# Fitting a helical minibinder to a thiol peroxidase

The binding site on this thiol peroxidase from Planctomycetota poses a problem of mixed chemistry. It consists mostly of loops, where hydrophobic side chains lie among charged residues and exposed backbone. A binder must cover the former without stripping the polar groups of their partners.

The target sequence is: MAERTGLVTMKGNPLTLTGNEVKVGQKAPDVDLVANDLSTVKLSSLSKGKVCIIACVPSLDTPVCDVETRRFNVEAGNLGSSVAVLTVSMDLPFAQARWCGAAGVKNVQTLSDHRDAAFGKAYGVEIQGLRLLARAVFVVDKKGVVQYVEIVKEVTSEPNYAAALEAAKKLL

The starting design, an 81-residue minibinder, is: GSMTQEEFLRLLARFLEENRSRLSEFARRFYEAMLRQAREEPISERALRRAEDLLEEARQYARSRFEVYQALFKIFMALLQ

Predicted starting complex, target first:
Amino acid sequence: MAERTGLVTMKGNPLTLTGNEVKVGQKAPDVDLVANDLSTVKLSSLSKGKVCIIACVPSLDTPVCDVETRRFNVEAGNLGSSVAVLTVSMDLPFAQARWCGAAGVKNVQTLSDHRDAAFGKAYGVEIQGLRLLARAVFVVDKKGVVQYVEIVKEVTSEPNYAAALEAAKKLL
Amino acid sequence: GSMTQEEFLRLLARFLEENRSRLSEFARRFYEAMLRQAREEPISERALRRAEDLLEEARQYARSRFEVYQALFKIFMALLQ
Repeated sequence: MAERTGLVTMKGNPLTLTGNEVKVGQKAPDVDLVANDLSTVKLSSLSKGKVCIIACVPSLDTPVCDVETRRFNVEAGNLGSSVAVLTVSMDLPFAQARWCGAAGVKNVQTLSDHRDAAFGKAYGVEIQGLRLLARAVFVVDKKGVVQYVEIVKEVTSEPNYAAALEAAKKLL
Repeated sequence: GSMTQEEFLRLLARFLEENRSRLSEFARRFYEAMLRQAREEPISERALRRAEDLLEEARQYARSRFEVYQALFKIFMALLQ
């Protein structure tokens, strides 16, 4: 598994990402994720026929992840059914469901990578040694091709919402 | 009851040591470094109280290796905001 340094920090402490780098122009890797009801779902089945914004976060139970996911929830509502917005984290499915209920989130689907870190490995966003995903955003077109990638350097910082949303809008 | 920053950091260090076998070598070293970073600057009373609540929850309920990893991340995020 590839190791990449210099890309992410937590409060200035450097971290290493493991997994395969995903680049613009590449076919989005397909992986199994765990839905809130514990069913296994393929990422491709959730994005089929749609532009897909895939955000990954370290944990929904932290302030920045909460703000980010609520922001994407609002924007998903504005973009309509032609865009799928997915948030992936290492949180257990029950924790994600609890967070969604408490937050009133209806337009973003949360998916768990806790079992095998399959998403983290396939997208190169697993934080080595911490059992967490970095903060990153991928936008995938209707043909399943990656058209936007942001890896947020400081994990406590928000992603560039405007850039991600603009990338998604251009693909509709 | 609120405790001093020094008292809290000693308790957090104990939690980290008690869970040493559940952590990879990298995770242990990483959080030990973050603990040292936390000693270098005053932590606000609000951040300290949030971290105290999270640590108490973790000491009472975090049983699996996965739960310990999640708890440590949340505690340090609250502590070092």

The binder meets the site mainly through helices 2 and 4, and each variant is made from, and compared with, the running best. All structures and outcomes here are computed predictions, and real binding may differ.

## 1. Positions 30, 69 and 77

The first variant combines F to L at position 30, Y to N at position 69 and M to H at position 77. In helix 2, F30 rests on target M10, N13, L15 and L130. In helix 4, Y69 meets target L130 and R131, and M77 meets target M10, T62 and T156.

Predicted binding is improved, and all three mutations are kept. L30 retains target N13, L15 and L130, N69 hydrogen-bonds to the backbone of target L130, and H77 lies against target T62, P63 and T156. Binder Q70 also gains a hydrogen bond to target D91. Better polar pairing may help, but no single mutation can be credited.

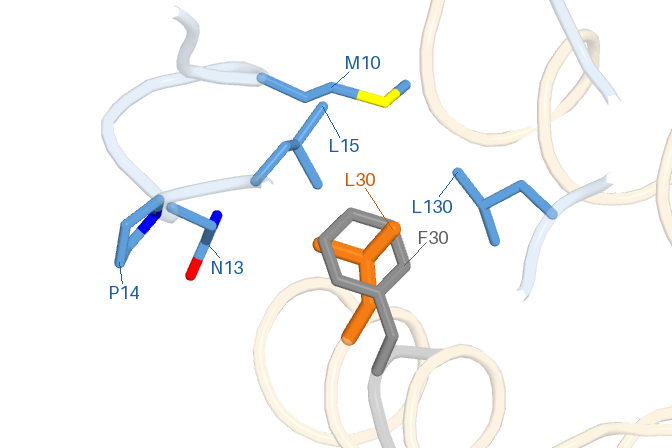
F to L at position 30, with the old side chain gray, the new one orange, and target M10, N13, L15 and L130 blue. Dashes in these pictures mark polar contacts in a single prediction; a bond that most other predictions lack is treated as absent in the text.

## 2. Positions 27 and 73

A to L at position 27 accompanies F to I at position 73. A27, in helix 2, grazes target G129 and L130, while F73, in helix 4, sits against target M10, P58, L132 and V155.

The variant falls far behind in the prediction and is discarded. It has no reliable pose, so crowding at position 27 and lost aromatic packing at position 73 remain conjectures.

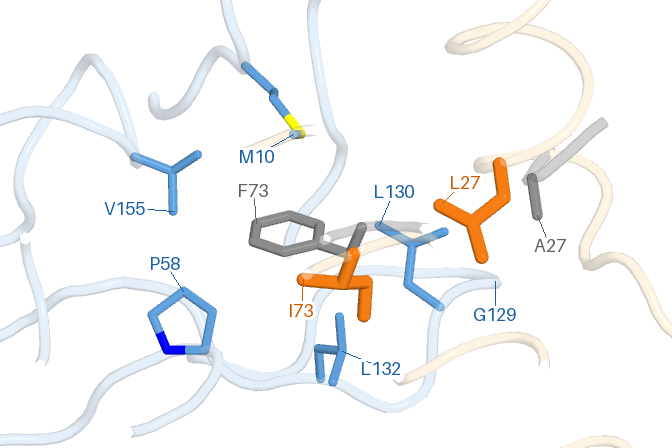
F to I at position 73 and A to L at position 27, laid onto the earlier pose near target M10, P58, L130 and L132.

## 3. Positions 30 and 34

L to F at position 30 is paired with M to N at position 34, a turn further along helix 2. L30 touches target N13, L15 and L130, and M34 touches target M10 and K11.

By the model, this variant is much less likely to bind, and the running best stands. The binder cannot be placed with confidence, leaving the cause unresolved.

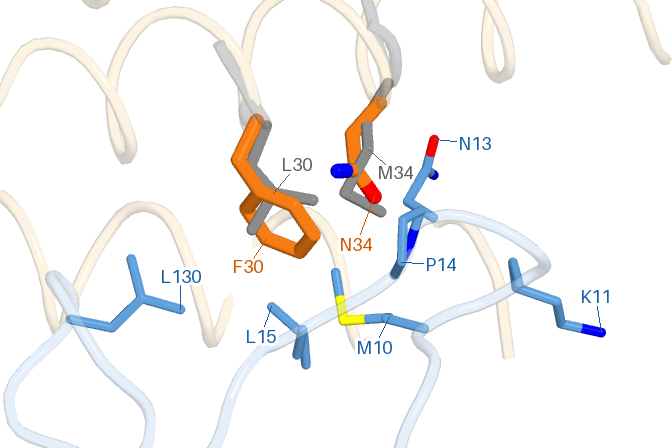
L to F at position 30 and M to N at position 34, beside target M10, K11, L15 and L130.

## 4. Position 26

The mutation is F to I at position 26, where the ring lies on target Q128 and G129.

It outperforms the running best in silico and is carried forward. I26, early in helix 2, touches only target Q128. A smaller aliphatic group may fit this loop more easily, although no new contact explains the gain.

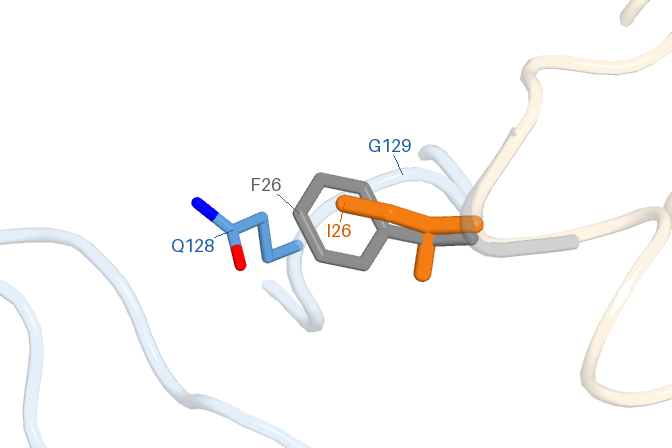
F to I at position 26, next to target Q128 and G129.

## 5. Positions 66 and 80

Helix 4 receives F to H at position 66 and L to W at position 80. F66 contacts target M90, while L80 leans on target K11 and hydrogen-bonds to it through its own backbone.

The pair comes out ahead in the prediction and is retained. H66 adds a hydrogen bond to the backbone of target M90, which a phenyl ring cannot make. W80 stays against target K11 without the backbone bond. Binder E41 gains a salt bridge to that lysine, binder M34 leaves it, and binder L30 reaches target M10. Either mutation could be responsible.

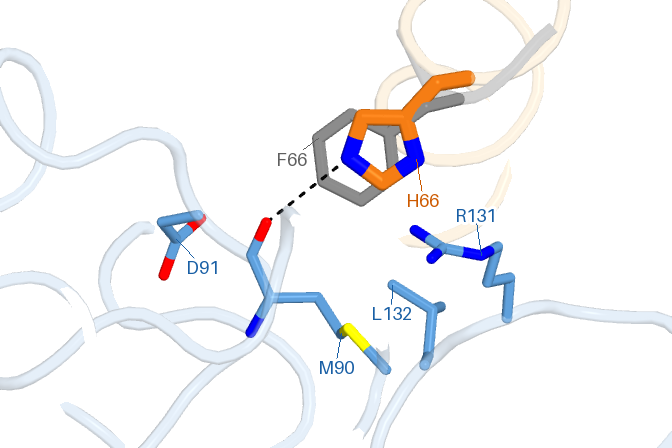
F to H at position 66, with target M90, D91, R131 and L132.

## 6. Position 30

L to F at position 30 is now made alone. The leucine contacts target M10, N13, L15 and L130.

Predicted binding is reduced, so leucine stays. F30 loses target N13, and binder S24 no longer packs against target G129. The rigid ring may shift helix 2, which suggests that leucine contributes to the gain in variant 1.

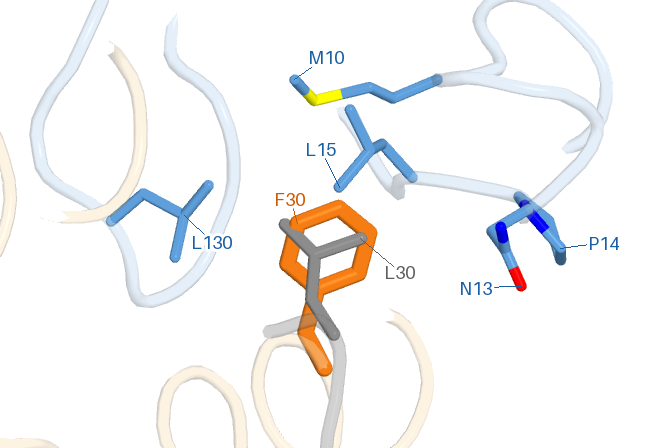
L to F at position 30, among target M10, N13, L15 and L130.

## 7. Position 34

M to N at position 34 is likewise made alone, replacing a side chain that rests on target M10.

The model finds this variant more likely to bind, and it becomes the running best. N34 only skims target M10, K11 and N13, but binder Q37 now packs against target K11, and binder Q81 hydrogen-bonds to the backbone of target T156. A shorter side chain may let other residues settle closer. This mutation alone is therefore unlikely to explain variant 3, though the background differs.

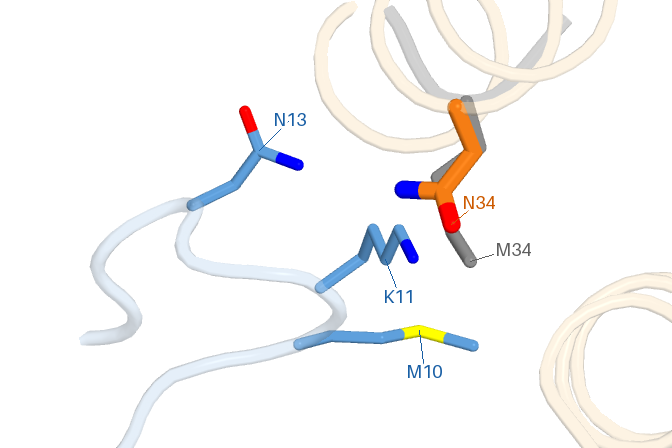
M to N at position 34, near target M10, K11 and N13.

## 8. Position 74

K to V at position 74 replaces a helix 4 lysine that touches target S59 and forms a salt bridge with target D61.

Predicted binding is essentially unchanged, and K74 remains. V74 meets target D61 and T62, while binder Q70 gains target S59 and binder F73 gains target L130. The salt bridge may be worth little, or the new packing may offset its loss.

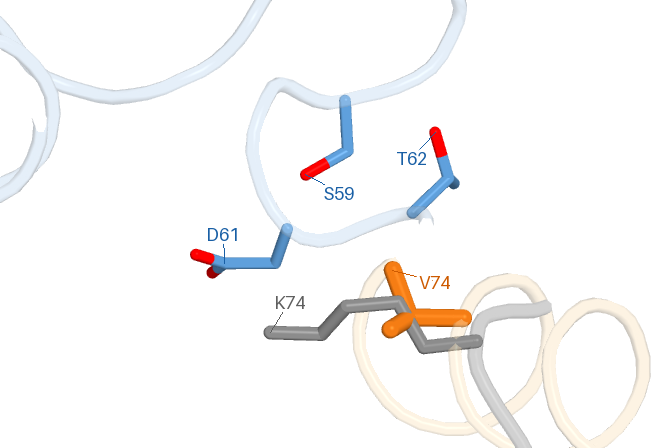
K to V at position 74, with target S59, D61 and T62.

## 9. Position 26

Next comes I to L at position 26, where isoleucine by now contacts both target Q128 and G129.

The two designs are about level in silico, so I26 is kept. Leucine touches the same residues, suggesting that the branching of this aliphatic side chain matters little.

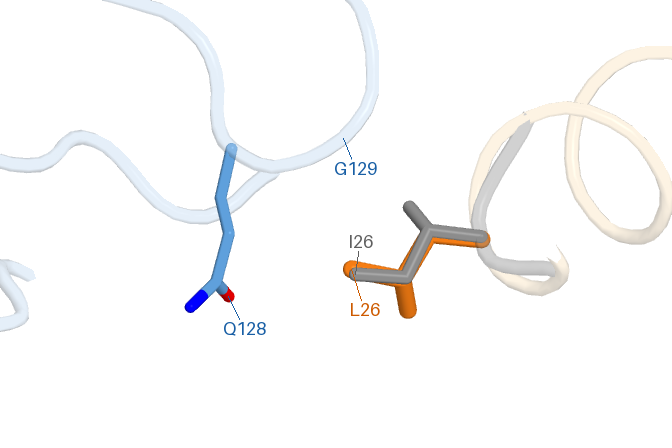
I to L at position 26, beside target Q128 and G129.

## 10. Positions 27 and 31

Helix 2 takes A to R at position 27 and Y to A at position 31. Both original residues brush target L130, and A27 also brushes target G129.

The variant underperforms badly in silico and is dropped. R27 presses on target L130, whereas A31 has no consistent contact. Bulk at position 27 may be unwelcome, which would also fit variant 2, but losing the tyrosine could matter as much.

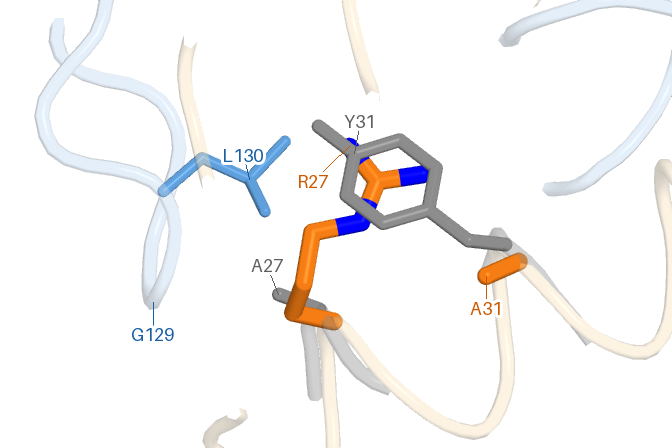
A to R at position 27 and Y to A at position 31, near target G129 and L130.

## 11. Position 33

A to Q at position 33 lengthens a helix 2 residue that scarcely reaches target N13.

The prediction hardly moves, and alanine is retained. Q33 is just as marginal, probably because it lies at the rim of the interface.

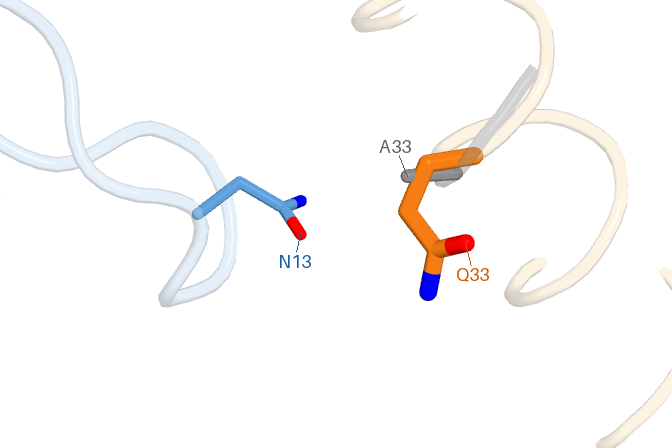
A to Q at position 33, with target N13.

## 12. Position 24

S to T at position 24 alters the loop before helix 2. The serine nestles against target G129 and hydrogen-bonds to its backbone.

Predicted binding is sharply reduced, and serine stays. T24 keeps both interactions, so the contacts do not explain the loss. The added methyl group might strain the binder's loop.

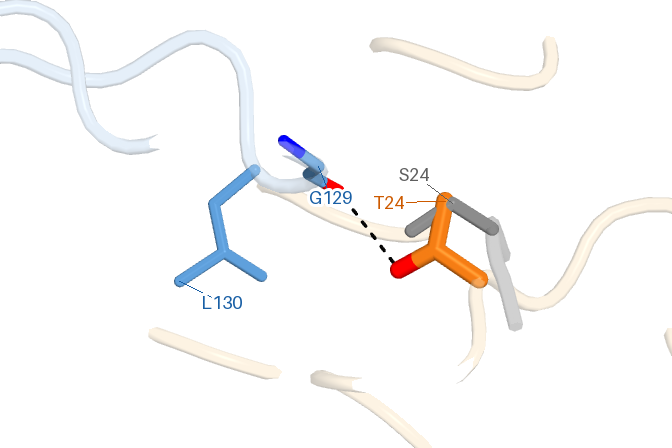
S to T at position 24, beside target G129 and L130.

## 13. Position 70

In helix 4, Q to E at position 70 replaces an amide that hydrogen-bonds to target D91 and touches target L132.

This variant is far less likely to bind, by the model, and is set aside. No dependable pose emerges, but a carboxylate would plausibly be repelled by target D91 and nearby D61.

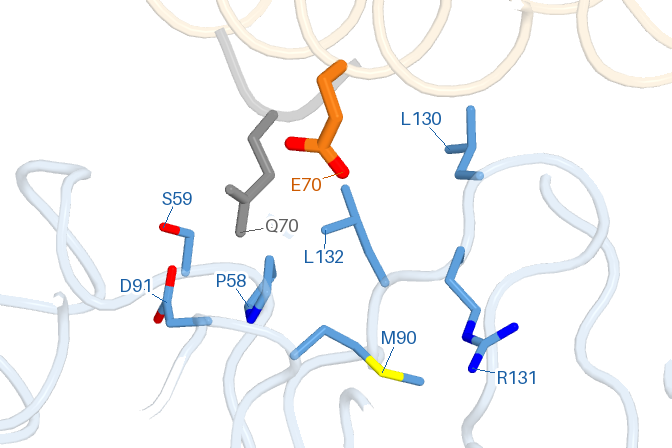
Q to E at position 70, among target S59, D91, R131 and L132.

## 14. Positions 24 and 76

S to A at position 24 comes with F to L at position 76. S24 bonds to the backbone of target G129, and F76, in helix 4, lightly touches target M10.

The pair comes out far behind in the prediction and is not kept. A24 loses the hydrogen bond, and binder N69 loses its own to target L130. The missing hydroxyl may loosen the hold on this target loop, although position 76 could share the blame.

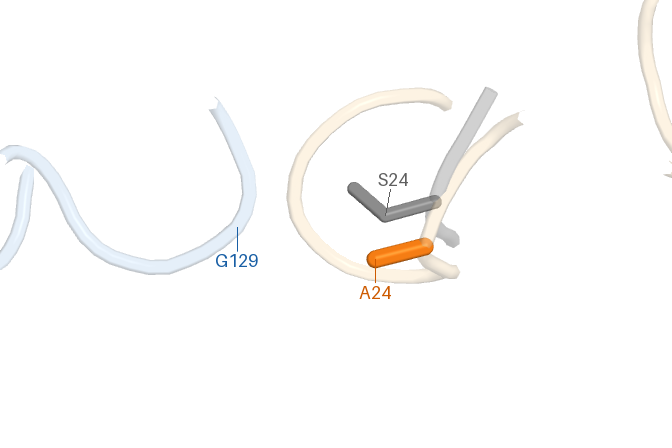
S to A at position 24, next to target G129.

## 15. Position 70

Q to R at position 70 again replaces the glutamine that contacts target D91 and L132.

Predicted binding is improved, giving a new running best. R70 forms salt bridges with target D61 and D91, hydrogen-bonds to target S59 and still lies against target L132. The order of arginine over glutamine over glutamate suggests that this acidic patch rewards positive charge.

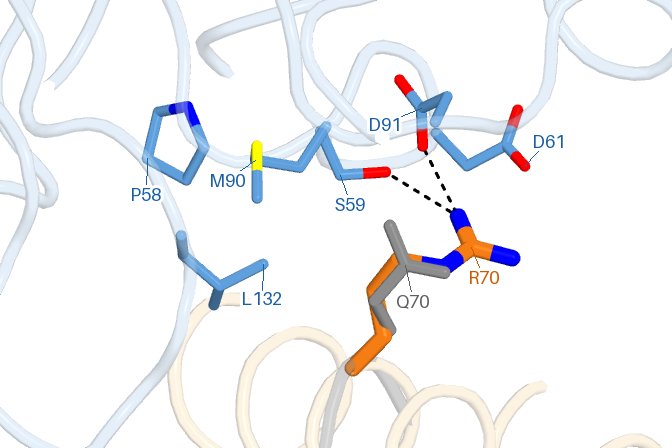
Q to R at position 70, with target S59, D61, D91 and L132.

## 16. Positions 30, 41 and 74

This variant joins L to M at position 30, E to L at position 41 and K to G at position 74. L30 touches target M10, L15 and L130, and E41, in a loop, pairs with target K11. K74 pairs with target D61 and touches target S59 and T62.

It underperforms by a wide margin in silico and is rejected. M30 loses target L15, and both salt bridges disappear. Since valine is tolerated at position 74, any harm there may come from glycine weakening the helix or its packing, but the three effects cannot be separated.

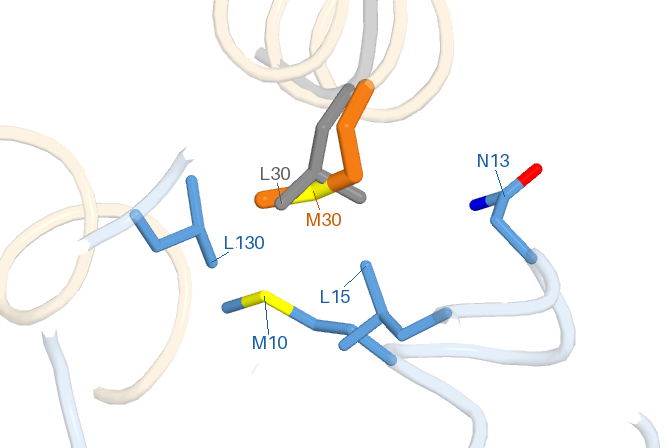
L to M at position 30, among target M10, N13, L15 and L130.

## What the predictions favor

The best design overall is variant 15, which comes out far ahead of the start in the prediction: GSMTQEEFLRLLARFLEENRSRLSEIARRLYEANLRQAREEPISERALRRAEDLLEEARQYARSRHEVNRALFKIFHALWQ

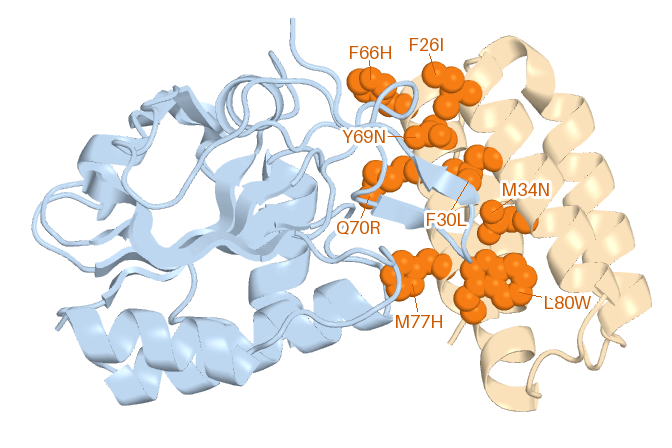
The final complex, with the target pale blue, the binder pale orange, and side chains that differ from the start as orange spheres.

On and before helix 2, the predictions favor modest size: serine at position 24 against the backbone of target G129, isoleucine or leucine at 26, and leucine at 30 against target M10, L15 and L130. Asparagine is preferred to methionine at 34, while binder Q37 and E41 provide polar partners for target K11.

On helix 4, they favor arginine at position 70, facing target D61 and D91. Binder F73 covers the hydrophobic patch around target P58 and L132. Binder H66, N69, H77 and W80 complete this face, though each is supported only in combination. Positions 33 and 74 tolerate glutamine and valine, respectively.

The predictions argue against threonine at position 24, phenylalanine at 26 or 30, and glutamate at 70. Less certainly, because the mutations come in groups, they also discourage alanine at 24, bulk at 27, loss of the charge at 41 or the ring at 73, and glycine at 74.